# Shaping a minibinder for an FeS cluster biogenesis protein

A methionine, flexible and oily, sat at the heart of the binding site on the target, an FeS cluster biogenesis domain-containing protein from Bacillota. Around it lay more nonpolar side chains and a scattering of glutamates. Every structure and outcome here came from a computational model, so the effects are plausible predictions that no experiment has checked.

Target sequence: MIKVEISEDARDFILNRAEAVTVEAMMTCGGCFGLTMMPVVLEGEPSEPEKYEVIIADGIKVYILKEAVINPEGIRIFLEGNKFVYQELEVEGLRYSA

Starting minibinder, 83 residues: GLNLPFVEVPRDKTGNVYRVDLELISESKDIYGVKAKWVLYDPVTGKKYEKIRGRFEFFVPKDDPDQRAEKLVKKIVREQLRQ

Modelled complex:
């Protein structure tokens, strides 16, 4: 079972805006050659939920892409930024690995 | 479709932002291919600094492509800045 930790400020942020979040690994290309995967947190449920594992953490549905590579320690969702300038959900514990 | 022509990425400490202009470069059945260039931008004066700070390309699913693109763009710009 995937371990999911959500920081207190991220939990409050999510519950004020949505009931669920979706954790994906998204593809990017640096300079049009070579592909890398970056983890992101999206607000809301995915349109194809069968592609995701669902974990309930702190009353929040966390959809995690089944194909994502998860660190043994699990994932952590946290709030990044300066509250006077920006606040954004971030995730760690997913990575591109060989 | 993808209806997001640019993304502003906030900075700490100043009123300037990074402005990331997006260009659709390919479209397949399920995916948009997008090219991004980003510069420093002063949203108060409207001044766009001419030196391109970075560029990259990405693929975004057609499922809610605006949110997905915005999240990915912000993350990539911040990762590039950490160098």
């Amino acid at each position: 079972m995937i371990k999911v930790e959500i920081s207190e400020d991220a939990r409050d942020f999510i519950l004020n805006r949505a009931e669920a979040v979706t954790v994906e690994a998204m593809m990017t290309c640096g300079g049009c050659f070579g592909l890398t995967m970056m983890p992101v947190v999206l607000e809301g449920e995915p349109s194809e939920p069968e592609k995701y594992e669902v974990i309930i953490a702190d009353g929040i549905k966390v959809y995690i892409l089944k194909e994502a590579v998860i660190n043994p320690e699990g994932i952590r969702i946290f709030l990044e930024g300066n509250k006077f300038v920006y606040q954004e959900l971030e995730v760690e514990g997913l990575r591109y690995s060989a | 479709g993808l209806n997001l022509p640019f993304v502003e990425v906030p900075r700490d400490k100043t009123g300037n932002v990074y402005r990331v202009d997006l260009e659709l470069i390919s479209e397949s059945k399920d995916i948009y291919g997008v090219k991004a260039k980003w510069v420093l931008y002063d949203p108060v004066t409207g001044k766009k600094y001419e030196k391109i700070r970075g560029r990259f390309e990405f693929f975004v699913p057609k499922d809610d492509p605006d949110q997905r693109a915005e999240k990915l763009v912000k993350k990539i710009v911040r990762e590039q800045l950490r160098q």

That methionine, target Met38, lay against the binder's helix, as did target Met26 and Leu42. The helix also made salt bridges to target Glu24, Glu88 and Glu90, while the binder's fifth strand paired with the backbone of target Met27 and Cys29. Each candidate was made from the baseline, the best design so far, and compared with it. All substitutions were in the binder.

1. The combination of p.Asp12Met, p.Glu57Trp and p.Val60Leu scored below the starting design. Binder Glu57 had hydrogen-bonded through its backbone to target Thr28 and Cys29, while the other two residues only grazed the target. The candidate could not be placed reliably, leaving the cause unclear.

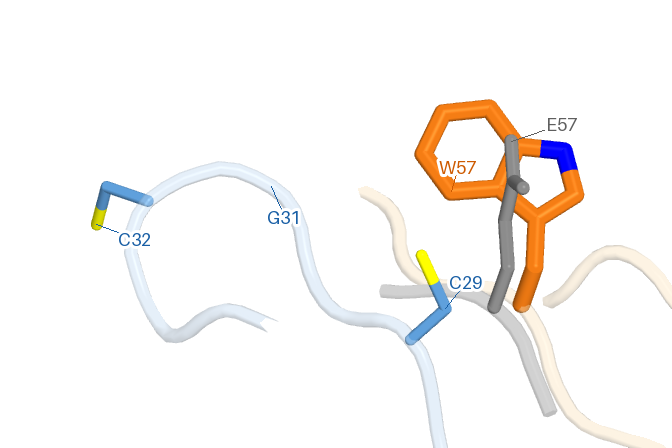
Binder p.Glu57Trp beside target Cys29, Gly31 and Cys32, with the old side chain gray, the new one orange and target residues blue. In every panel, a dashed line is a polar contact in that particular model; some don't hold up in repeat predictions, and the text doesn't count them.

2. With p.Glu57Asp, predicted binding was essentially unchanged, and the baseline stayed. The shorter residue lost the hydrogen bond to target Thr28 but kept its backbone pairing with Cys29, suggesting that side-chain length mattered little here.

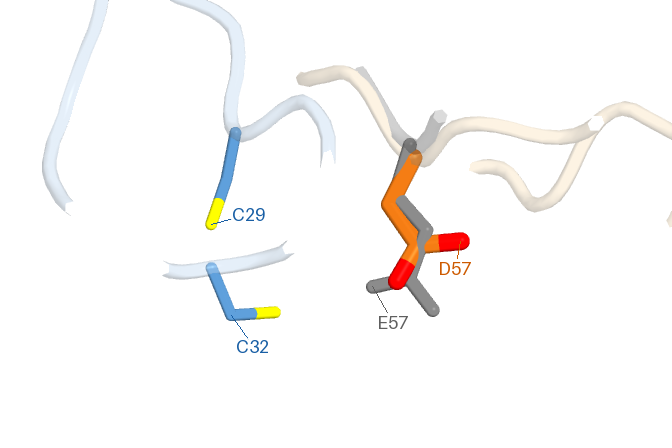
Binder p.Glu57Asp near target Cys29 and Cys32.

3. Together, p.Arg55Ile, p.Phe58Ile and p.Ile76Val were predicted to boost binding greatly and became the baseline. Binder Ile55 brushed target Gly30 and Gly31, Ile58 touched target Thr28 more lightly than phenylalanine had, and Val76 still rested on target Thr28 and Met38. Such modest shifts hardly explained the gain. Branched isoleucines suit strands and may have steadied the pairing edge, but no single substitution could be credited.

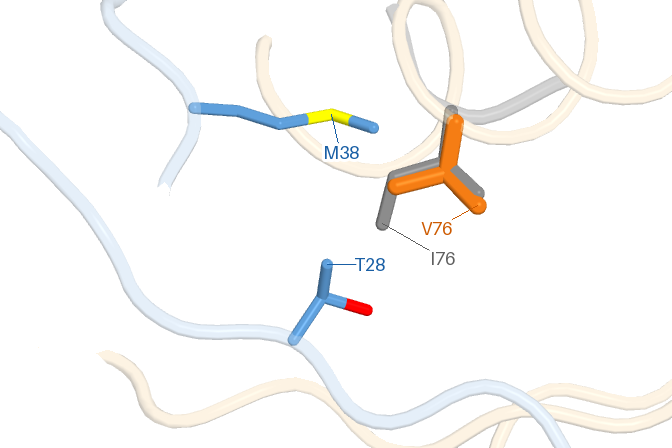
Binder p.Ile76Val with target Thr28 and Met38.

4. The p.Arg68Tyr candidate scored far below the new baseline. Arginine had lain across target Met26 and Leu42 and formed a salt bridge with Glu24. Tyrosine offered bulk without positive charge, probably a poor match for that mixed surface, and no dependable complex emerged.

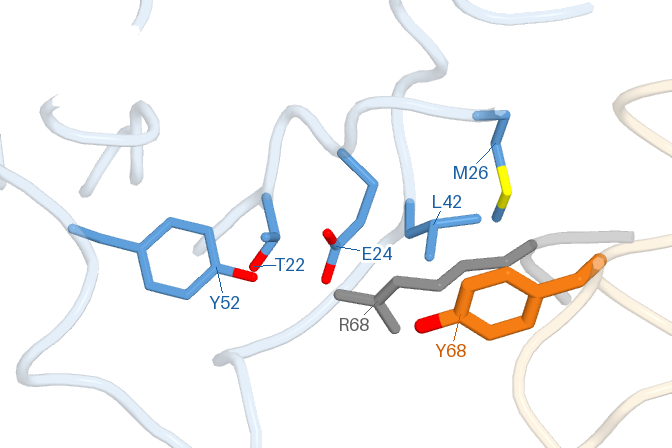
Binder p.Arg68Tyr among target Glu24, Met26, Leu42 and Tyr52.

5. Introducing p.Asp63Leu was predicted to diminish binding sharply. This loop aspartate had hydrogen-bonded to both the backbone and side chain of target Ser47. Leucine's side chain cannot do so, and it leaned on target Glu48 instead. Binder Asp64 picked up a bond to the serine, apparently an inadequate replacement.

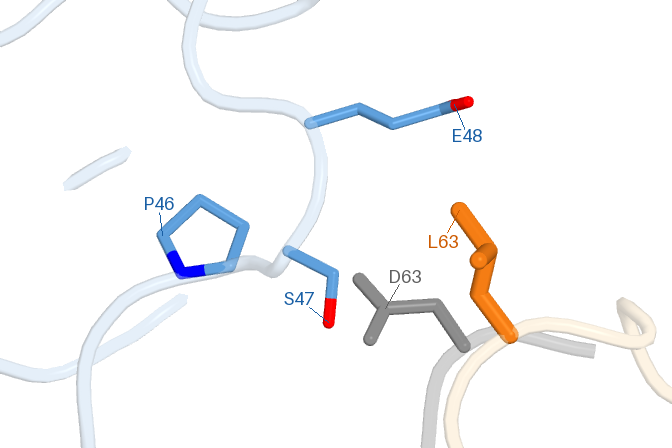
Binder p.Asp63Leu beside target Pro46, Ser47 and Glu48.

6. The charge reversal p.Arg11Asp scored above the baseline and was carried forward. Either residue only skimmed target Val85, but the neighbors gained: binder Pro10 now met that valine, and binder Asp12 hydrogen-bonded to the backbone of target Asn82. Removing positive charge may have helped this segment settle against an acidic target.

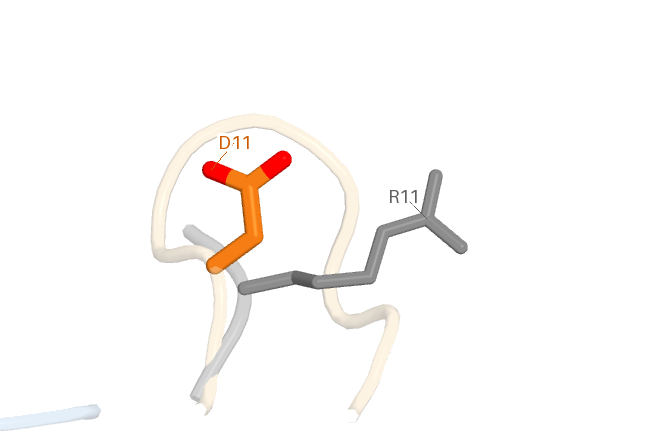
Binder p.Arg11Asp, with no target residue near enough to draw.

7. With p.Lys71Val, the design was predicted to bind worse. Valine nestled against target Val40 and Leu42 but gave up lysine's hydrogen bond to the backbone of target Val41. Nonpolar contact apparently did not make up for that bond, and valine is also less comfortable in a helix.

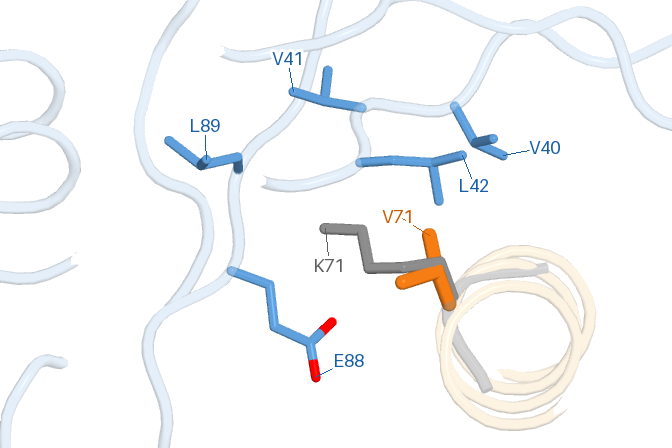
Binder p.Lys71Val by target Val40, Val41 and Leu42.

8. The substitution p.Val34Leu was predicted to boost binding and joined the baseline. Neither residue, on the binder's third strand, made lasting contact with the target. Elsewhere, binder Arg68 gained packing against target Glu24 and a hydrogen bond to Tyr52, and binder Lys75 reached target Val40. The larger leucine may have adjusted the helix from within the fold.

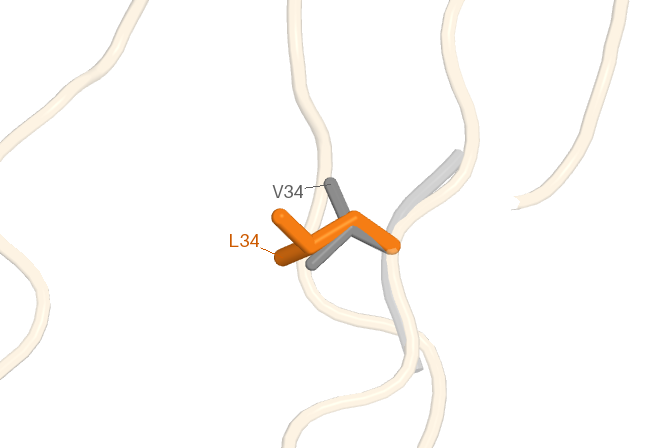
Binder p.Val34Leu, with no target residue within drawing range.

9. A candidate carrying p.Lys74Glu, p.Lys75Asn and p.Arg78Leu scored far below the baseline. Binder Lys74 and Arg78 had formed salt bridges with target Glu88, and binder Lys75 with target Glu90. No trustworthy arrangement was found for the variant. Stripping those positive charges and adding a negative one probably spoiled the match to this acidic patch.

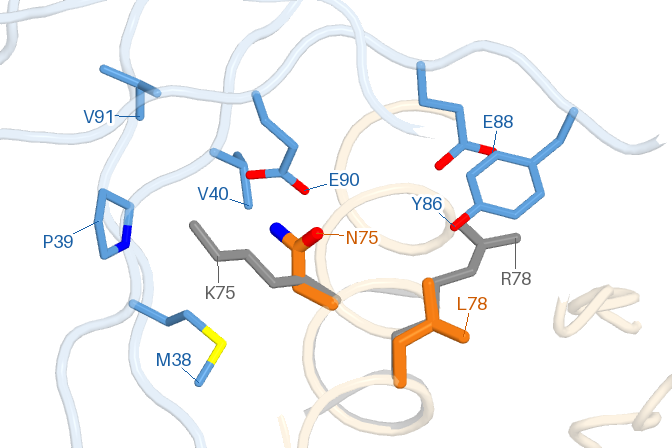
Binder p.Lys75Asn and p.Arg78Leu, laid onto the earlier design's pose, near target Met38, Tyr86, Glu88 and Glu90.

10. Combining p.Asp12Tyr, p.Arg68Asn and p.Val76Tyr gave a design predicted to bind much worse. Binder Tyr12 lost the hydrogen bond to target Asn82, and binder Asn68 touched only target Met26, leaving Glu24, Leu42 and Tyr52 behind. Binder Tyr76 still met target Thr28 and Met38. The missing polar bonds were plausible culprits, though this candidate could not separate them.

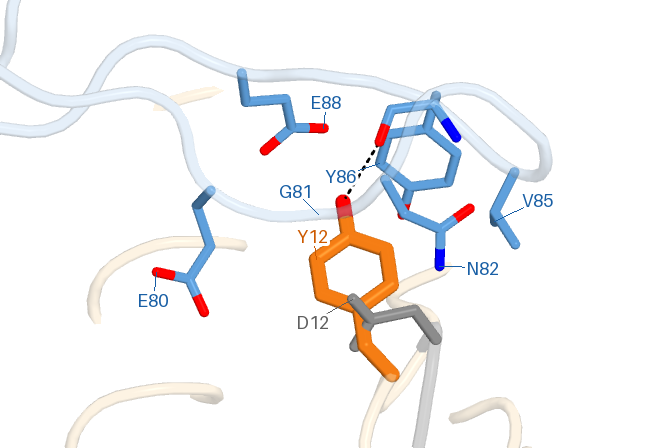
Binder p.Asp12Tyr near target Glu80, Gly81, Asn82 and Tyr86.

11. On its own, p.Arg68Val scored far below the baseline. Valine has neither the reach nor the polar tip that let arginine engage target Glu24 and Tyr52, and the complex could not be modelled with confidence. As with tyrosine, hydrophobic surface seemed insufficient here.

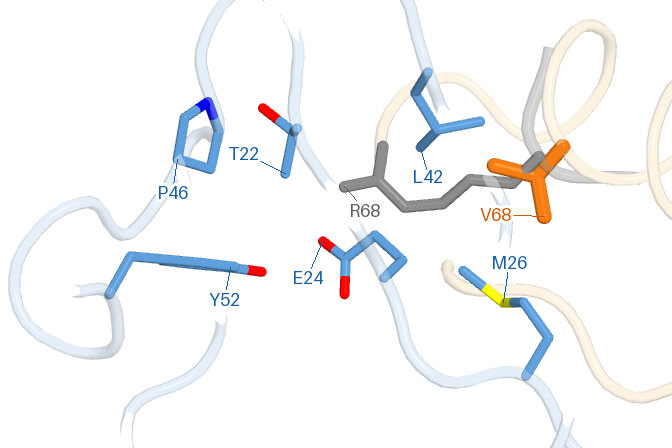
Binder p.Arg68Val with target Glu24, Met26, Leu42 and Tyr52.

12. The trio p.Asp12Leu, p.Pro61Tyr and p.Gln83Leu was predicted to diminish binding severely. Binder Leu12 stayed against target Val85 and Tyr86 but lost the bond to Asn82, and binder Leu83 let go of target Phe33. Binder Tyr61 spread over target Glu24 and Met26 while binder Arg68 lost that methionine, hinting at crowding. The blame could not be divided.

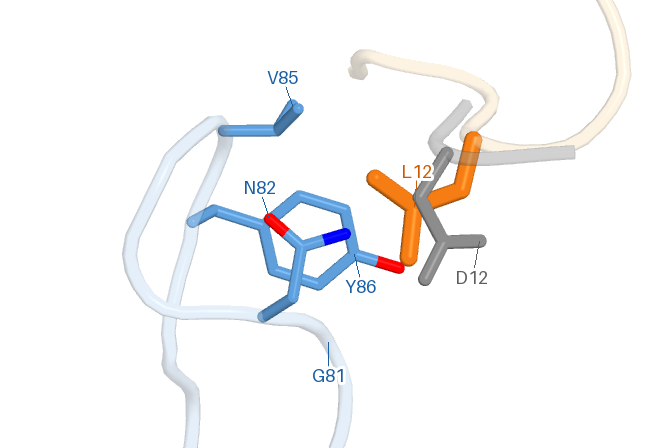
Binder p.Asp12Leu beside target Gly81, Asn82, Val85 and Tyr86.

13. With p.Lys71Val, p.Lys74Arg and p.Arg82Lys, the candidate scored below the baseline. Binder Val71 again lacked the bond to target Val41. The other two swaps preserved charge, yet the salt bridges from binder position 74 to target Glu88 and from position 82 to target Glu80 disappeared. Geometry may have mattered too, although p.Lys71Val had been unfavorable by itself.

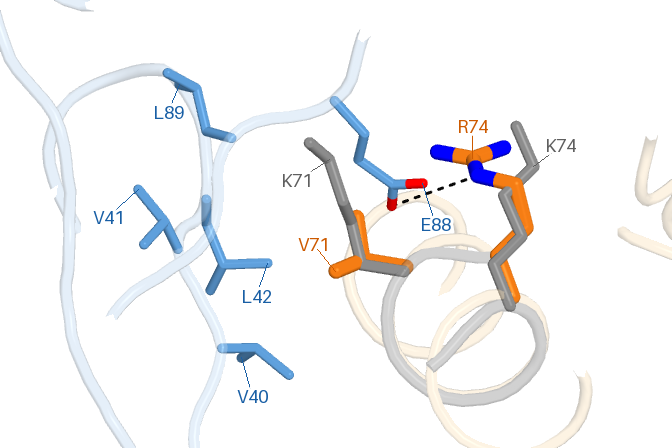
Binder p.Lys71Val and p.Lys74Arg near target Val40, Val41, Leu42 and Glu88.

14. Adding a hydroxyl through p.Phe59Tyr left the design about level with the baseline, and it was not kept. Both rings lay against target Met27, with the backbone pairing intact. Binder Ile55 gained a backbone bond to target Gly31 and binder Gln83 lost target Phe33, with no clear net effect.

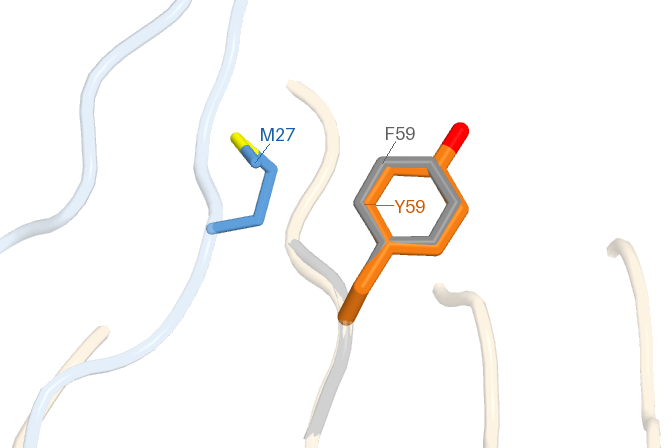
Binder p.Phe59Tyr next to target Met27.

15. The set p.Phe59Val, p.Pro65Ala and p.Lys74Arg was predicted to bind far worse. Direct contacts explained little: binder Val59 still paired with target Met27, position 65 remained off the interface, and binder Arg74 bridged to target Glu88. However, binder Val60 and Pro61 lost target Met26, and binder Asp63 lost the backbone of target Ser47. The strand end and its loop may have shifted.

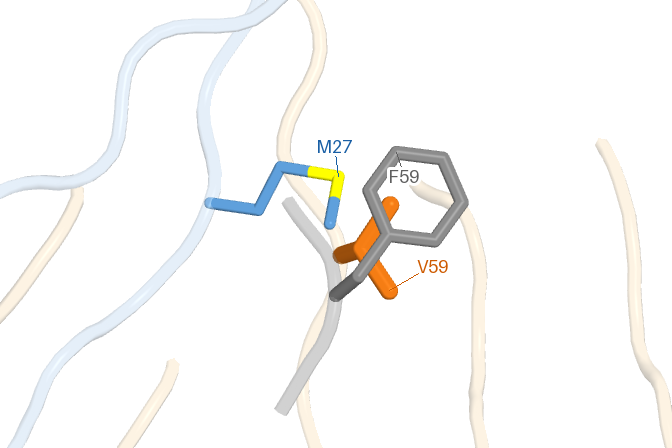
Binder p.Phe59Val next to target Met27.

16. Tested alone, p.Arg68Asn scored far below the baseline. Asparagine retained target Met26 but lost Glu24, Leu42 and Tyr52, and the hydrogen bonds from binder Asp63 to target Ser47 vanished too. Aromatic, small nonpolar and short polar replacements had all fared badly, suggesting that the site favored arginine's combination of length and charge.

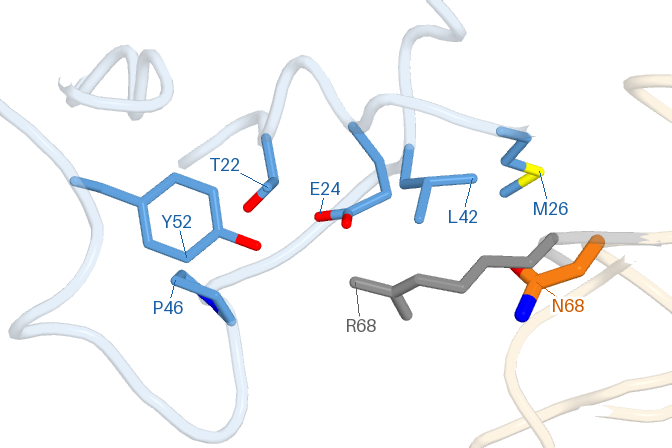
Binder p.Arg68Asn amid target Glu24, Met26, Leu42 and Tyr52.

17. The p.Ile55Glu substitution was predicted to diminish binding greatly. Isoleucine had only brushed target Gly30 and Gly31, and glutamate still grazed Gly30, so local contacts did not account for the drop. Farther away, binder Arg82 lost its salt bridge to target Glu80. Glutamate's charge or its weaker preference for strands may have unsettled this region.

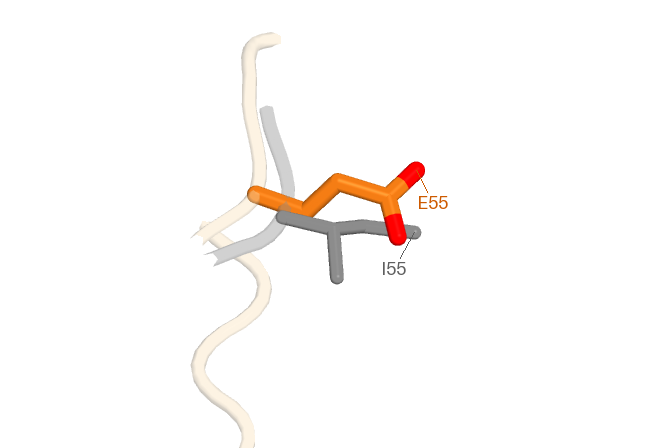
Binder p.Ile55Glu, with no target residue close enough to show.

18. Together, p.Asp11Lys, p.Asp12Ala and p.Arg78Lys scored below the baseline. Binder positions 11 and 12 lost touch with the target loop containing Asn82, Val85 and Tyr86. Binder Lys78 also left target Tyr86, while forming salt bridges with Glu80, Glu88 and Glu90. The added charge pairs apparently did not offset the losses.

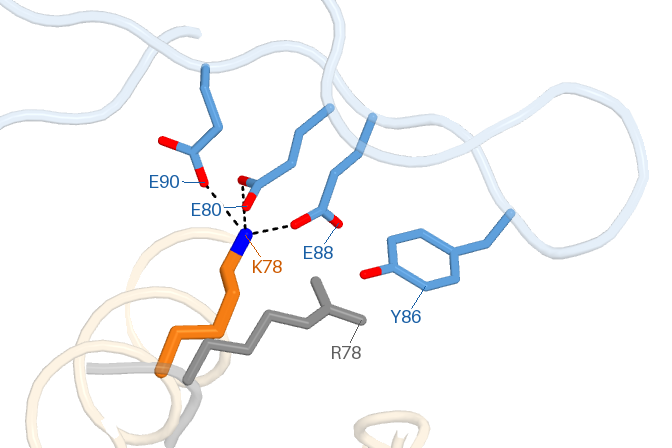
Binder p.Arg78Lys among target Glu80, Tyr86, Glu88 and Glu90.

19. With p.Glu57His, the design was predicted to bind about as well as the baseline, which was retained. Histidine made the same backbone hydrogen bonds to target Thr28 and Cys29. As with aspartate, the result suggested that this position worked mainly through its main chain.

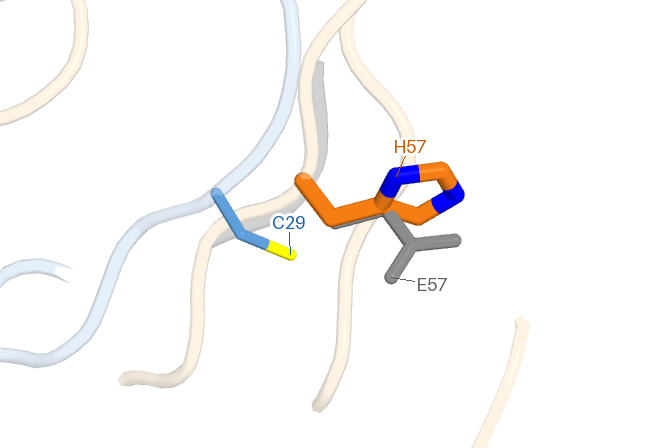
Binder p.Glu57His beside target Cys29.

The best design overall was candidate 8, carrying p.Arg11Asp, p.Val34Leu, p.Arg55Ile, p.Phe58Ile and p.Ile76Val. It scored far above the start, and its interface was predicted with confidence.

Final sequence: GLNLPFVEVPDDKTGNVYRVDLELISESKDIYGLKAKWVLYDPVTGKKYEKIRGIFEIFVPKDDPDQRAEKLVKKVVREQLRQ

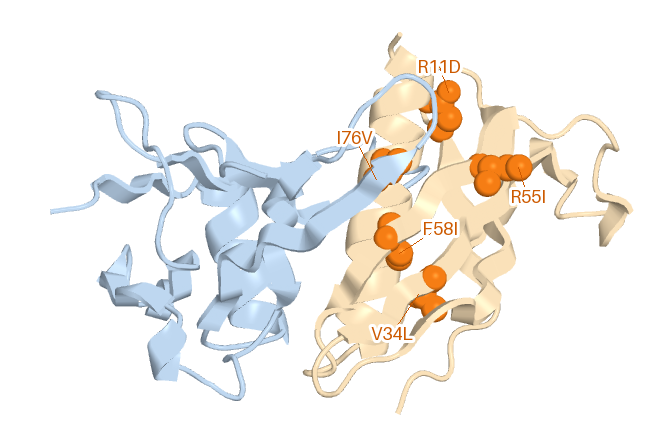
The final complex, with the target pale blue, the binder pale orange and side chains that differ from the start as orange spheres.

For this target, the predictions favored a helix with long, positively charged side chains around a nonpolar center. Binder Arg68 had the clearest support, lying over target Met26 and Leu42 while engaging Glu24 and Tyr52. Binder Lys71 bonded to the target backbone, and Lys74, Lys75 and Arg78, supported mainly as a group, matched target Glu88 and Glu90. Binder Leu72 and Val76 covered target Met38.

Beside the helix, the predictions favored a strand paired with target Met27 and Cys29. Binder position 57 accepted glutamate, aspartate or histidine, position 59 accepted phenylalanine or tyrosine, and position 55 strongly preferred isoleucine to glutamate. In the binder's loops, Asp63 suited target Ser47, and Asp12 suited target Asn82, though Asp12 was never changed alone. Binder Asp11 and Leu34 helped despite little or no direct contact. The changes to avoid, on these predictions, were replacing Arg68, removing the helix's positive charges, putting an acid at position 55, and trading hydrogen-bonding side chains for purely nonpolar ones.